Designing a nanobody against a STAS domain protein

The target is a STAS domain-containing protein from Candidatus Liptonbacteria: MEQTTTSELVIQKDEIDGVEVFSAFGDLIISTAKGLLGKAEESILEEKSKIVFNLTLIDFMDKFGIGIVVKTCQEIKKENGKFAIILNPVLSELFKKCRLDDYVKIFVCGEGDDLAEKEKEAVNWVRS

The starting nanobody, numbered sequentially along its chain, is: QVQLVETGGGLVQAGGSLRLSCVASGGLSSIFFVGWFRQAPGKERDFVAGITIRDGLTYYQDSVKGRFTISRDNAKNTVYLQMNSLKPEDTAVYYCKAQDYWSSDSYRADFVWGRGTLVTVSS

Backbone model:
């Protein structure tokens, strides 16, 4: 029932141990990025401000996508919530080059890692 | 380079079942995630279901939960989509997509699409 489909980004919401986990598929770009923020804002309005974005399944992220992740982090912090993202190593390096690894909590899922275990780590972190 | 071939599409009456197969000719062992997507005439391509190859974590669009099941057989390098209780609105070309792990040479995911298989559900 929490389904939303955008033209170039599909967002799936799951709840794991009281944490809202959003998994995104497709391109996180100017035309799609606000949809992802909107999903997080819906959760905040429902007083659910412990949020994880799983971004390991996206195809591409541009500067607007990065900006929306930062904006989401800011909005969640305003509500005294906690926010983490799960990235592959390449995207994690991109965030480091942008000096965002101190601003946004990042969990890295690379080759040899289980995504389910990284989701558990991220969920546990935002719950604490 | 992985290549994907979808099979199993066809014409079926509402309430019927089909099983789609996505065979990865280069094997599944290096693939992170396989997803099924569909595109109806005049509509955007929508996610249907997906599975992580290593640990089998599954994802489903809400409209197919309980009706469709994604599974993998790593020995056969194949991902399946079992489609039950089919409805006319399930009519679409179904594509599988394999996403590799991202390489350091690019800021875009390495992925490949299959050519698609047509599913037509008549009332």
């Amino acid at each position: 029932m929490e389904q939303t489909t955008t033209s170039e980004l599909v967002i799936q919401k799951d709840e794991i141990d009281g944490v809202e986990v959003f998994s995104a598929f497709g391109d996180l770009i100017i035309s799609t990025a606000k949809g992802l923020l909107g999903k997080a804002e819906e959760s905040i309005l429902e007083e659910k401000s412990k949020i994880v974005f799983n971004l390991t399944l996206i195809d591409f992220m541009d500067k607007f996508g990065i900006g929306i992740v930062v904006k989401t982090c800011q909005e969640i912090k305003k509500e005294n919530g906690k926010f983490a993202i799960i990235l592959n190593p390449v995207l994690s390096e991109l965030f480091k080059k942008c000096r965002l690894d101190d601003y946004v909590k990042i969990f890295v899922c690379g080759e040899g890692d289980d995504l389910a275990e990284k989701e558990k780590e991220a969920v546990n972190w935002v719950r604490s | 380079q992985v290549q994907l071939v979808e099979t199993g599409g066809g014409l079926v009456q509402a309430g019927g079942s089909l099983r789609l197969s996505c065979v990865a000719s280069g094997g599944l062992s290096s693939i992170f995630f396989v997803g099924w997507f569909r595109q109806a005439p005049g509509k955007e391509r929508d996610f249907v279901a997906g599975i992580t190859i290593r640990d089998g974590l599954t994802y489903y669009q809400d409209s197919v939960k309980g009706r469709f099941t994604i599974s993998r057989d790593n020995a056969k390098n194949t991902v399946y989509l079992q489609m039950n209780s089919l409805k006319p609105e399930d009519t679409a070309v179904y594509y599988c997509k394999a996403q590799d792990y991202w390489s350091s040479d690019s800021y875009r995911a390495d992925f490949v699409w299959g050519r698609g298989t047509l599913v037509t559900v008549s009332s």

Every structure here is computed, and every statement about binding is a prediction drawn from a modeled interface, not a measurement.

Design 1. Checked in silico, L57R in CDR2 looks like a wash. The leucine packs against target L115, whereas the arginine forms salt bridges with target D14 and E119. Charge pairing may just offset the lost hydrophobic contact. The starting sequence remains the baseline.

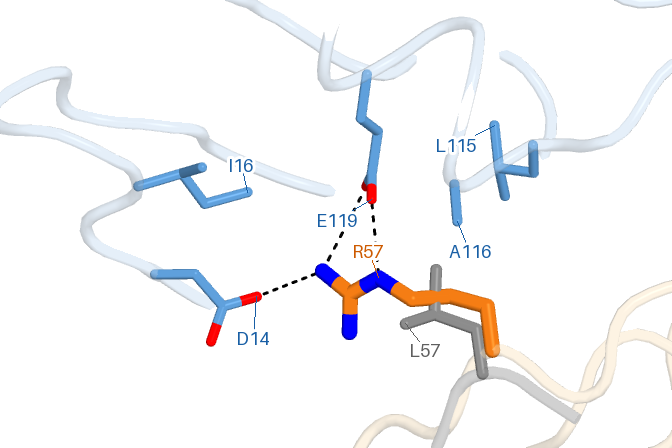
L57R near target D14, L115 and E119, with the old side chain gray, the new one orange and target residues blue. These views use one predicted model apiece and draw its polar contacts as dashes; the discussion ignores those that don't recur across predictions.

Design 2. By the model's reckoning, the S103G variant is a weaker binder than the baseline. Serine and glycine both only graze target V90, so contacts do not explain the loss. Glycine may make CDR3 too flexible. The baseline stands.

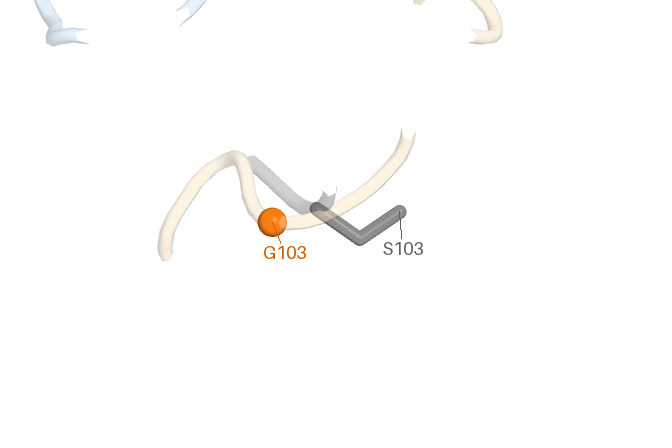
S103G, with no target residue near enough to be drawn.

Design 3. Relative to the baseline, Y59M with W102E makes the predicted interaction far weaker. Binder Y59, in CDR2, lies against target Q12, S23, F25 and L57, while W102, in CDR3, covers target I58 through F60, N88, V90 and L91. The variant cannot be placed reliably on the target. Removing both broad aromatic contacts is probably too costly, though their shares are unknown. Neither substitution is kept.

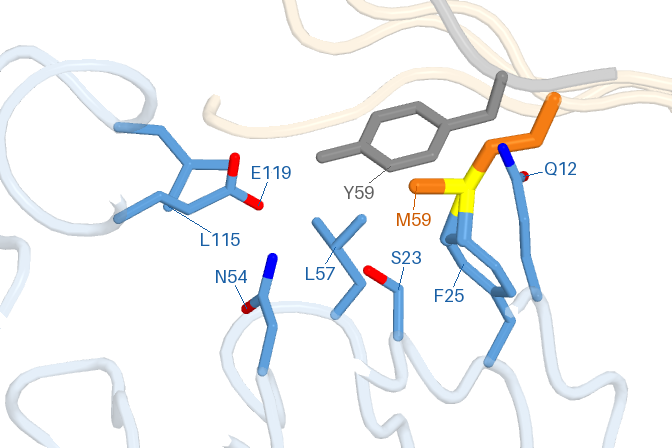
Y59M among target Q12, S23, F25 and L57.

Design 4. As a result of S103D and F111V in CDR3, predicted affinity is gained. Position 103 still only brushes target V90, and the valine largely withdraws from target D59, against which the phenylalanine packs. Binder Q99 gains hydrogen bonds to that aspartate and the target L57 backbone, while binder R108 loses its salt bridge to target D27. Less bulk may let the loop settle, but neither substitution is tested alone. Both enter the baseline.

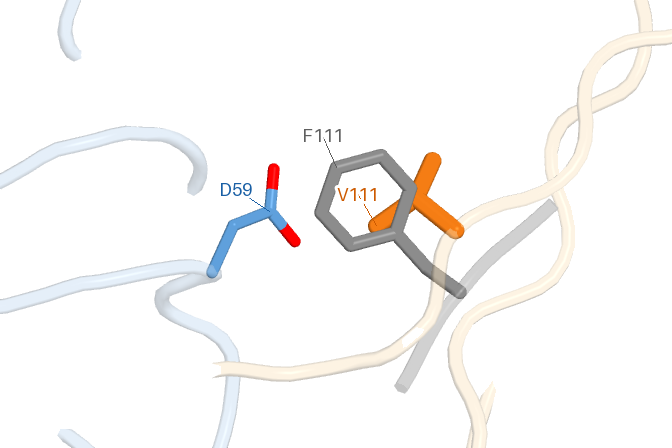
F111V beside target D59.

Design 5. In this binder, Y59E with R108K sharply reduces predicted binding. The lysine rests on target F60 just as the arginine does. The glutamate hydrogen-bonds to target S23, but gives up the ring's packing and brings negative charge near target D14 and E119. Repulsion and lost packing are the likely causes, although the lysine may contribute. Both are dropped.

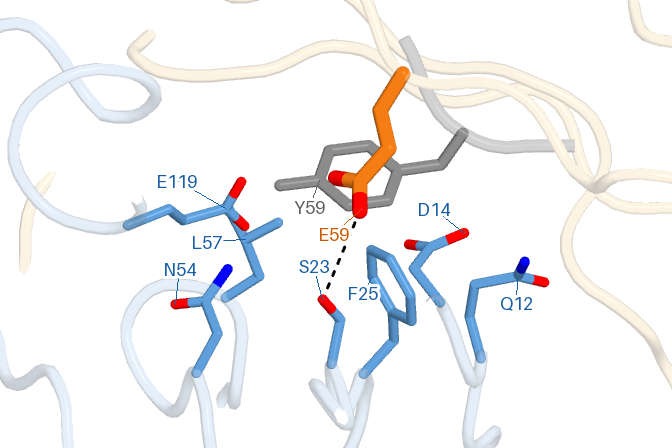
Y59E near target D14, S23, F25 and E119.

Design 6. Checked in silico, Y101M with R108S in CDR3 looks like a major downgrade. Position 101 moves from target E111 to G110, and the serine still touches target F60. Elsewhere, binder Q99 loses its hydrogen bond to target D59, and binder Y59 leaves target Q12. These shifts hint at a disturbed fit without identifying the substitution responsible. The baseline is unchanged.

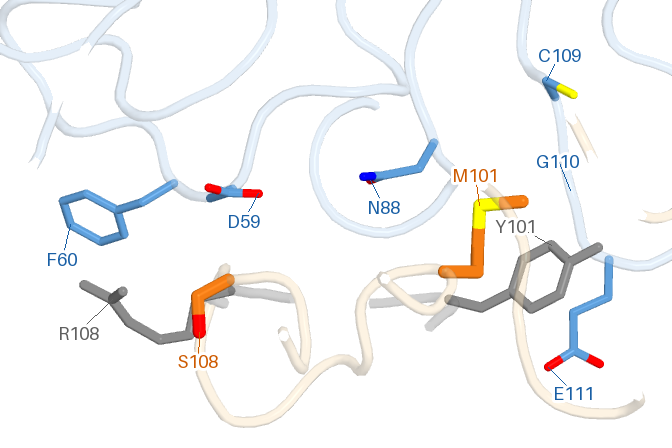
Y101M and R108S near target F60, G110 and E111.

Design 7. By the model's reckoning, the F33L variant binds more weakly than the baseline. Both CDR1 side chains contact target F25 and L57, so the partners alone do not explain the difference. A flat ring presumably covers this hydrophobic patch better than leucine. F33 stays.

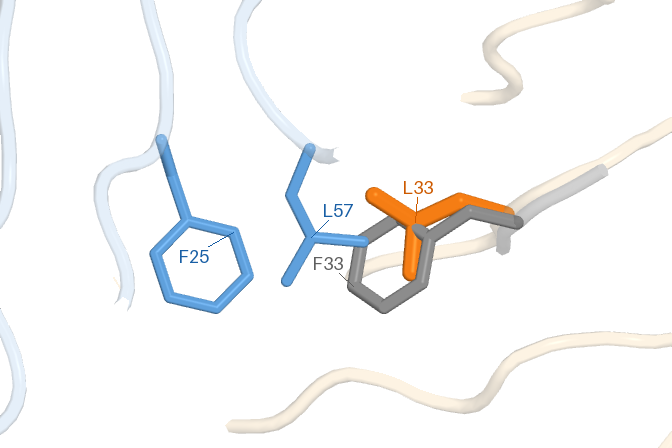
F33L against target F25 and L57.

Design 8. Relative to the baseline, L57R with Y101V makes the predicted interaction stronger. The arginine trades packing on target L115 and A116 for salt bridges to D14 and E119, and the valine gives up the tyrosine's contact with target E111. Binder F32 now reaches target C109 and L115, and binder T52 also meets L115, although W102 loses some contact. Since L57R alone is predicted to be neutral in the starting sequence, the gain may depend on Y101V or the earlier CDR3 changes. Both substitutions are carried forward.

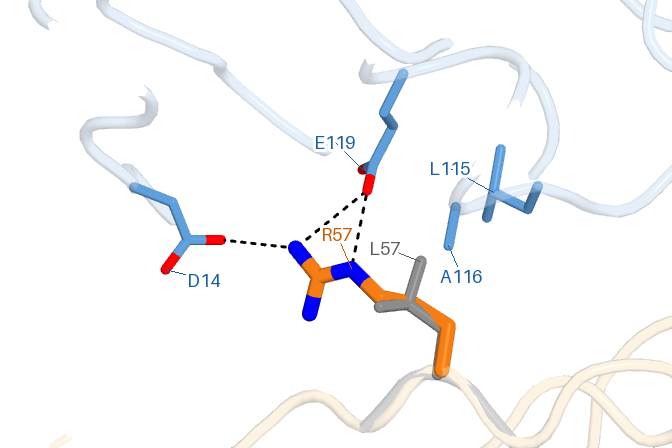
L57R with target D14, L115, A116 and E119.

Design 9. As a result of F32N in CDR1, predicted affinity is neither gained nor lost. Packing against target T56, L57, C109 and L115 gives way to a hydrogen bond with the T56 backbone. That bond and small rearrangements elsewhere may compensate for the missing ring. The baseline retains F32.

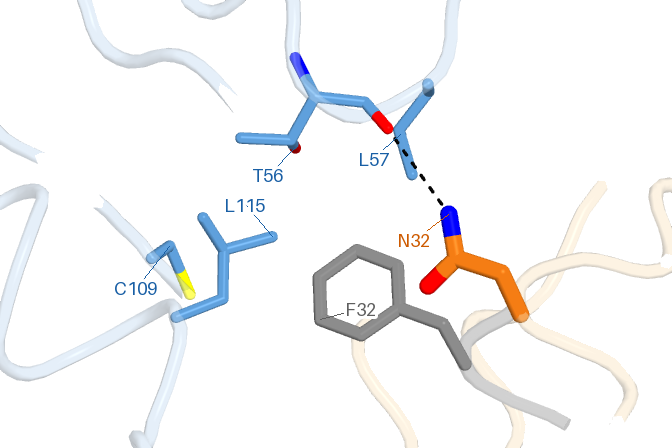
F32N near target T56, L57, C109 and L115.

Design 10. In this binder, K97R in CDR3 reduces predicted binding. Either residue forms a salt bridge with target D59, but with arginine, binder V111 loses touch with that aspartate and binder T52 with target L115. The bulkier charged group may fit less well. The lysine stays.

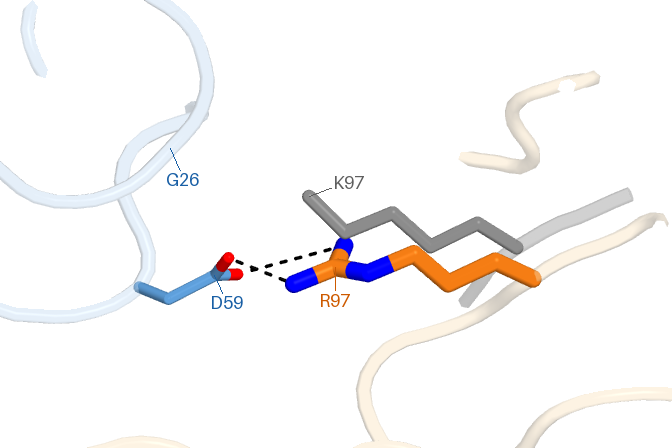
K97R near target G26 and D59.

Design 11. Checked in silico, Y107R with A109L in CDR3 looks like a large step down. The tyrosine packs on target V90 and L94 and hydrogen-bonds to target K97, whereas the arginine scarcely reaches V90. The leucine loses the alanine's packing and backbone-to-backbone hydrogen bond with target D59. A charge may suit the helical patch poorly, and leucine may be too large to sit close. Both are discarded.

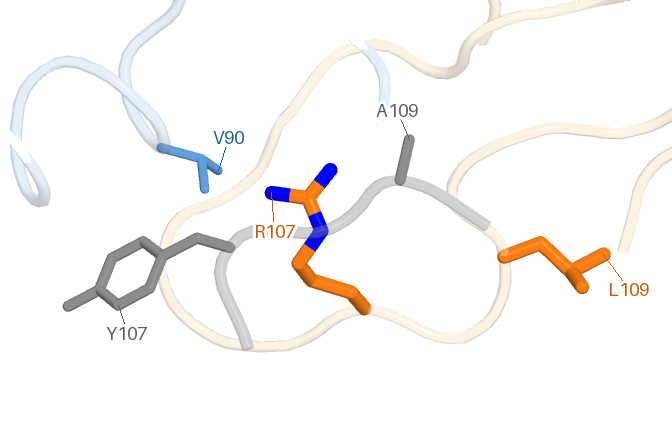
Y107R and A109L near target V90, with the old binder overlaid on the new pose.

Design 12. By the model's reckoning, the Y59F variant is a stronger binder than the baseline. Removing the hydroxyl ends hydrogen bonds to target N54 and E119, and contact with Q12 goes too, but the ring stays against target S23, F25, L57 and L115. Those bonds may not repay the cost of stripping water from the hydroxyl, especially with binder R57 already pairing with target E119. F59 joins the baseline.

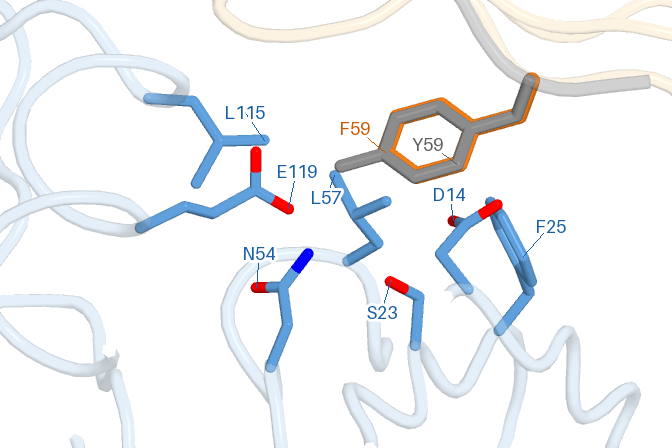
Y59F among target S23, F25, N54, L57, L115 and E119.

Design 13. Relative to the baseline, R54E with Q99M makes the predicted interaction weaker. In CDR2, the glutamate loses the arginine's salt bridge to target D114 and hydrogen bond to the G112 backbone. The methionine packs along target L57 through D59 but lacks the glutamine's hydrogen bonds to I58 and D59. Either polar loss could outweigh the added packing. Neither substitution is adopted.

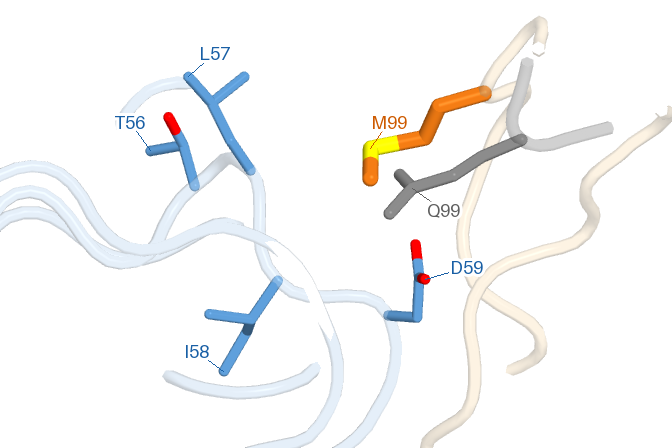
Q99M alongside target T56, L57, I58 and D59.

Design 14. As a result of R57Q and V111I, predicted affinity is lost. The glutamine hydrogen-bonds to target E119 but cannot replace the salt bridges to D14 and E119, and it no longer touches L115. The isoleucine, like the valine, packs on target D59. Lost charge pairing is a plausible cause, though extra bulk at binder position 111 may also matter. The baseline holds.

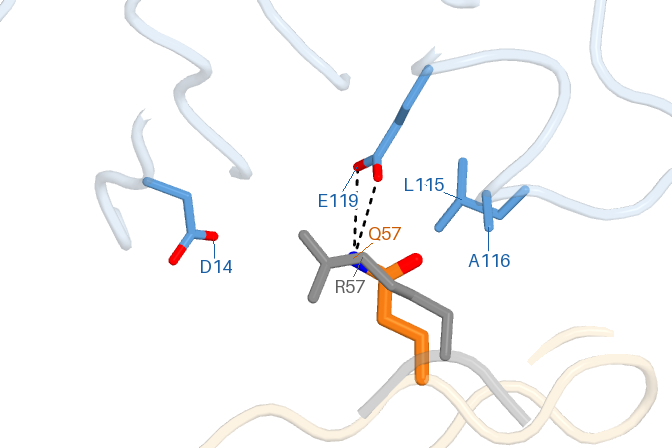
R57Q near target D14, L115 and E119.

Design 15. In this binder, V111Y reduces predicted binding. The tyrosine still touches target D59, and binder W102 even regains target F60, so the contacts offer no clear explanation. Together with designs 4 and 14, the result suggests that this position prefers a small side chain. The valine is kept.

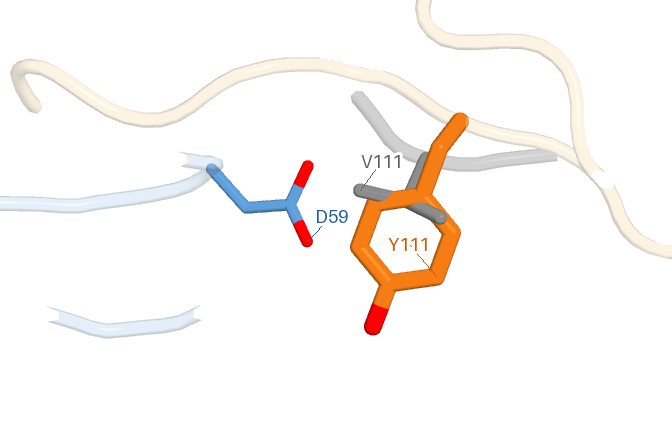
V111Y beside target D59.

Design 16. Checked in silico, R57P with Q99R looks like a severe downgrade. The proline packs on target L115 and A116 but forfeits the salt bridges, and may distort CDR2. The new arginine pairs with target D59 and hydrogen-bonds to the T56 backbone instead of that of I58, while binder F32 leaves target T56 and C109. A new salt bridge apparently cannot offset the combined disruption. Both are set aside.

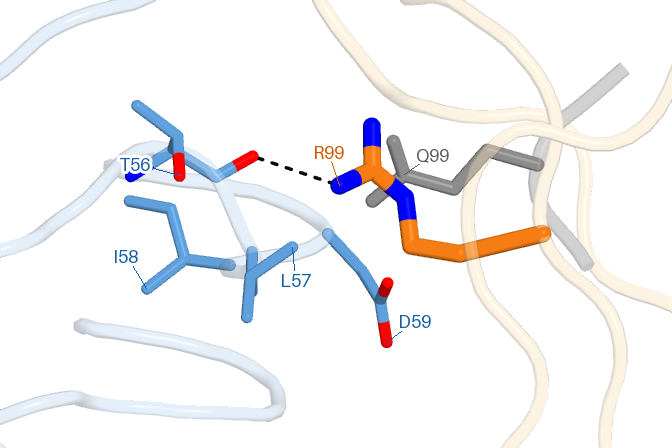
Q99R alongside target T56, L57, I58 and D59.

Design 17. By the model's reckoning, the variant with D55N and F59S in CDR2 binds far more weakly than the baseline. The serine makes no lasting contact where the ring fills a largely hydrophobic site. The asparagine removes a like-charge approach to target D114, but its hydrogen bonds go to the backbone of target E111 and D113 instead of L115 and A116. The whole binder shifts, suggesting that one or both original residues fix its position. The baseline keeps both.

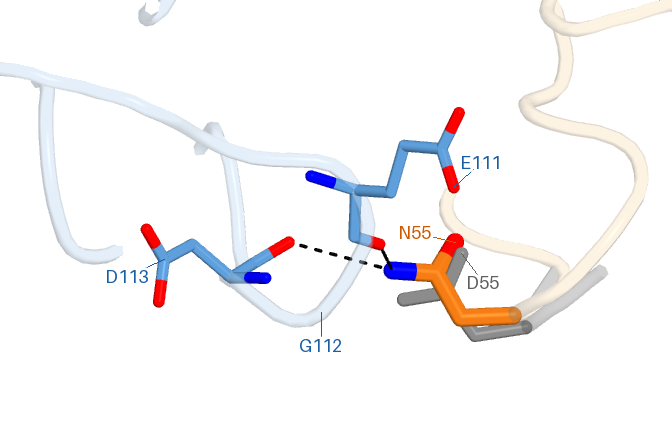
D55N near target E111, G112 and D113, with the old binder overlaid on the new pose.

Design 18. Relative to the baseline, K97Y makes the predicted interaction weaker. The tyrosine packs against target D59 and hydrogen-bonds to it, but the salt bridge is gone. Taken with K97R, this suggests that both the charge and the slim shape of lysine matter. K97 remains.

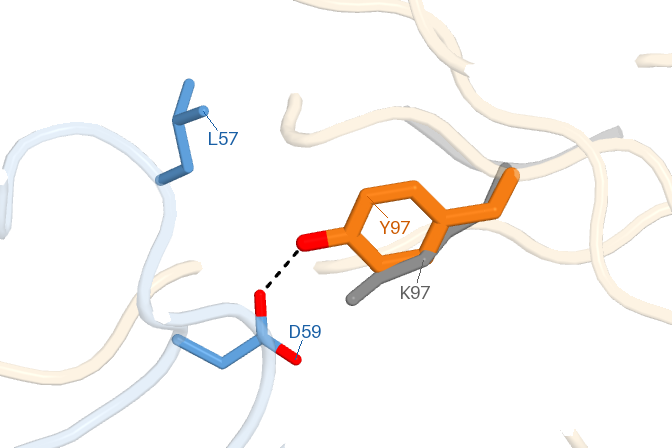
K97Y near target L57 and D59.

The best overall is design 12, which carries L57R, Y59F, Y101V, S103D and F111V. Its interface is modeled with confidence, and it is predicted to bind far better than the starting nanobody: QVQLVETGGGLVQAGGSLRLSCVASGGLSSIFFVGWFRQAPGKERDFVAGITIRDGRTFYQDSVKGRFTISRDNAKNTVYLQMNSLKPEDTAVYYCKAQDVWDSDSYRADVVWGRGTLVTVSS

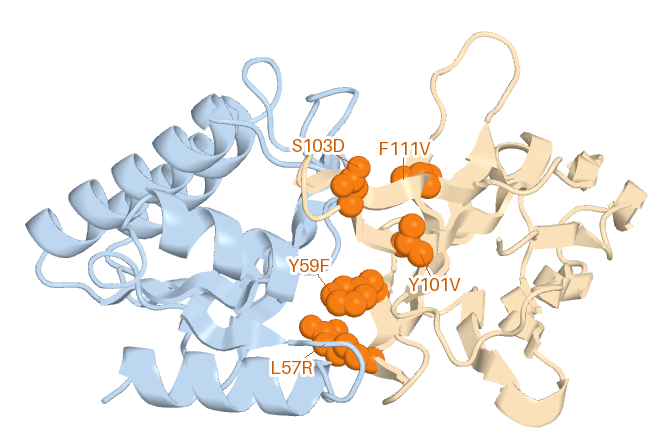
The final complex, with the target pale blue, the binder pale orange and side chains that differ from the start as orange spheres.

For the hydrophobic patch around target F25 and L57, the predictions favor phenylalanine at binder positions 33 and 59. Binder W102 and Y107 cover a second patch at target V90, L91 and L94. They appear worth preserving, though each is replaced only alongside another substitution. Binder position 32 is more forgiving and accepts asparagine.

Around target D59, the predictions favor a close, polar fit: lysine at binder position 97, glutamine at 99, and small side chains at 109 and 111. On the acidic surface formed by target D14, D114 and E119, the best design offers binder R54 and R57, while binder D55 hydrogen-bonds to the target backbone. Much of this evidence comes from paired substitutions, and V101 and D103 are retained without a clear contact role.

The predictions argue against negative charge facing those acidic residues, loss of the central aromatic rings, glycine at binder position 103, and extra bulk beside target D59. An added salt bridge or hydrogen bond is not enough in itself, and appears to help only when the surrounding fit survives.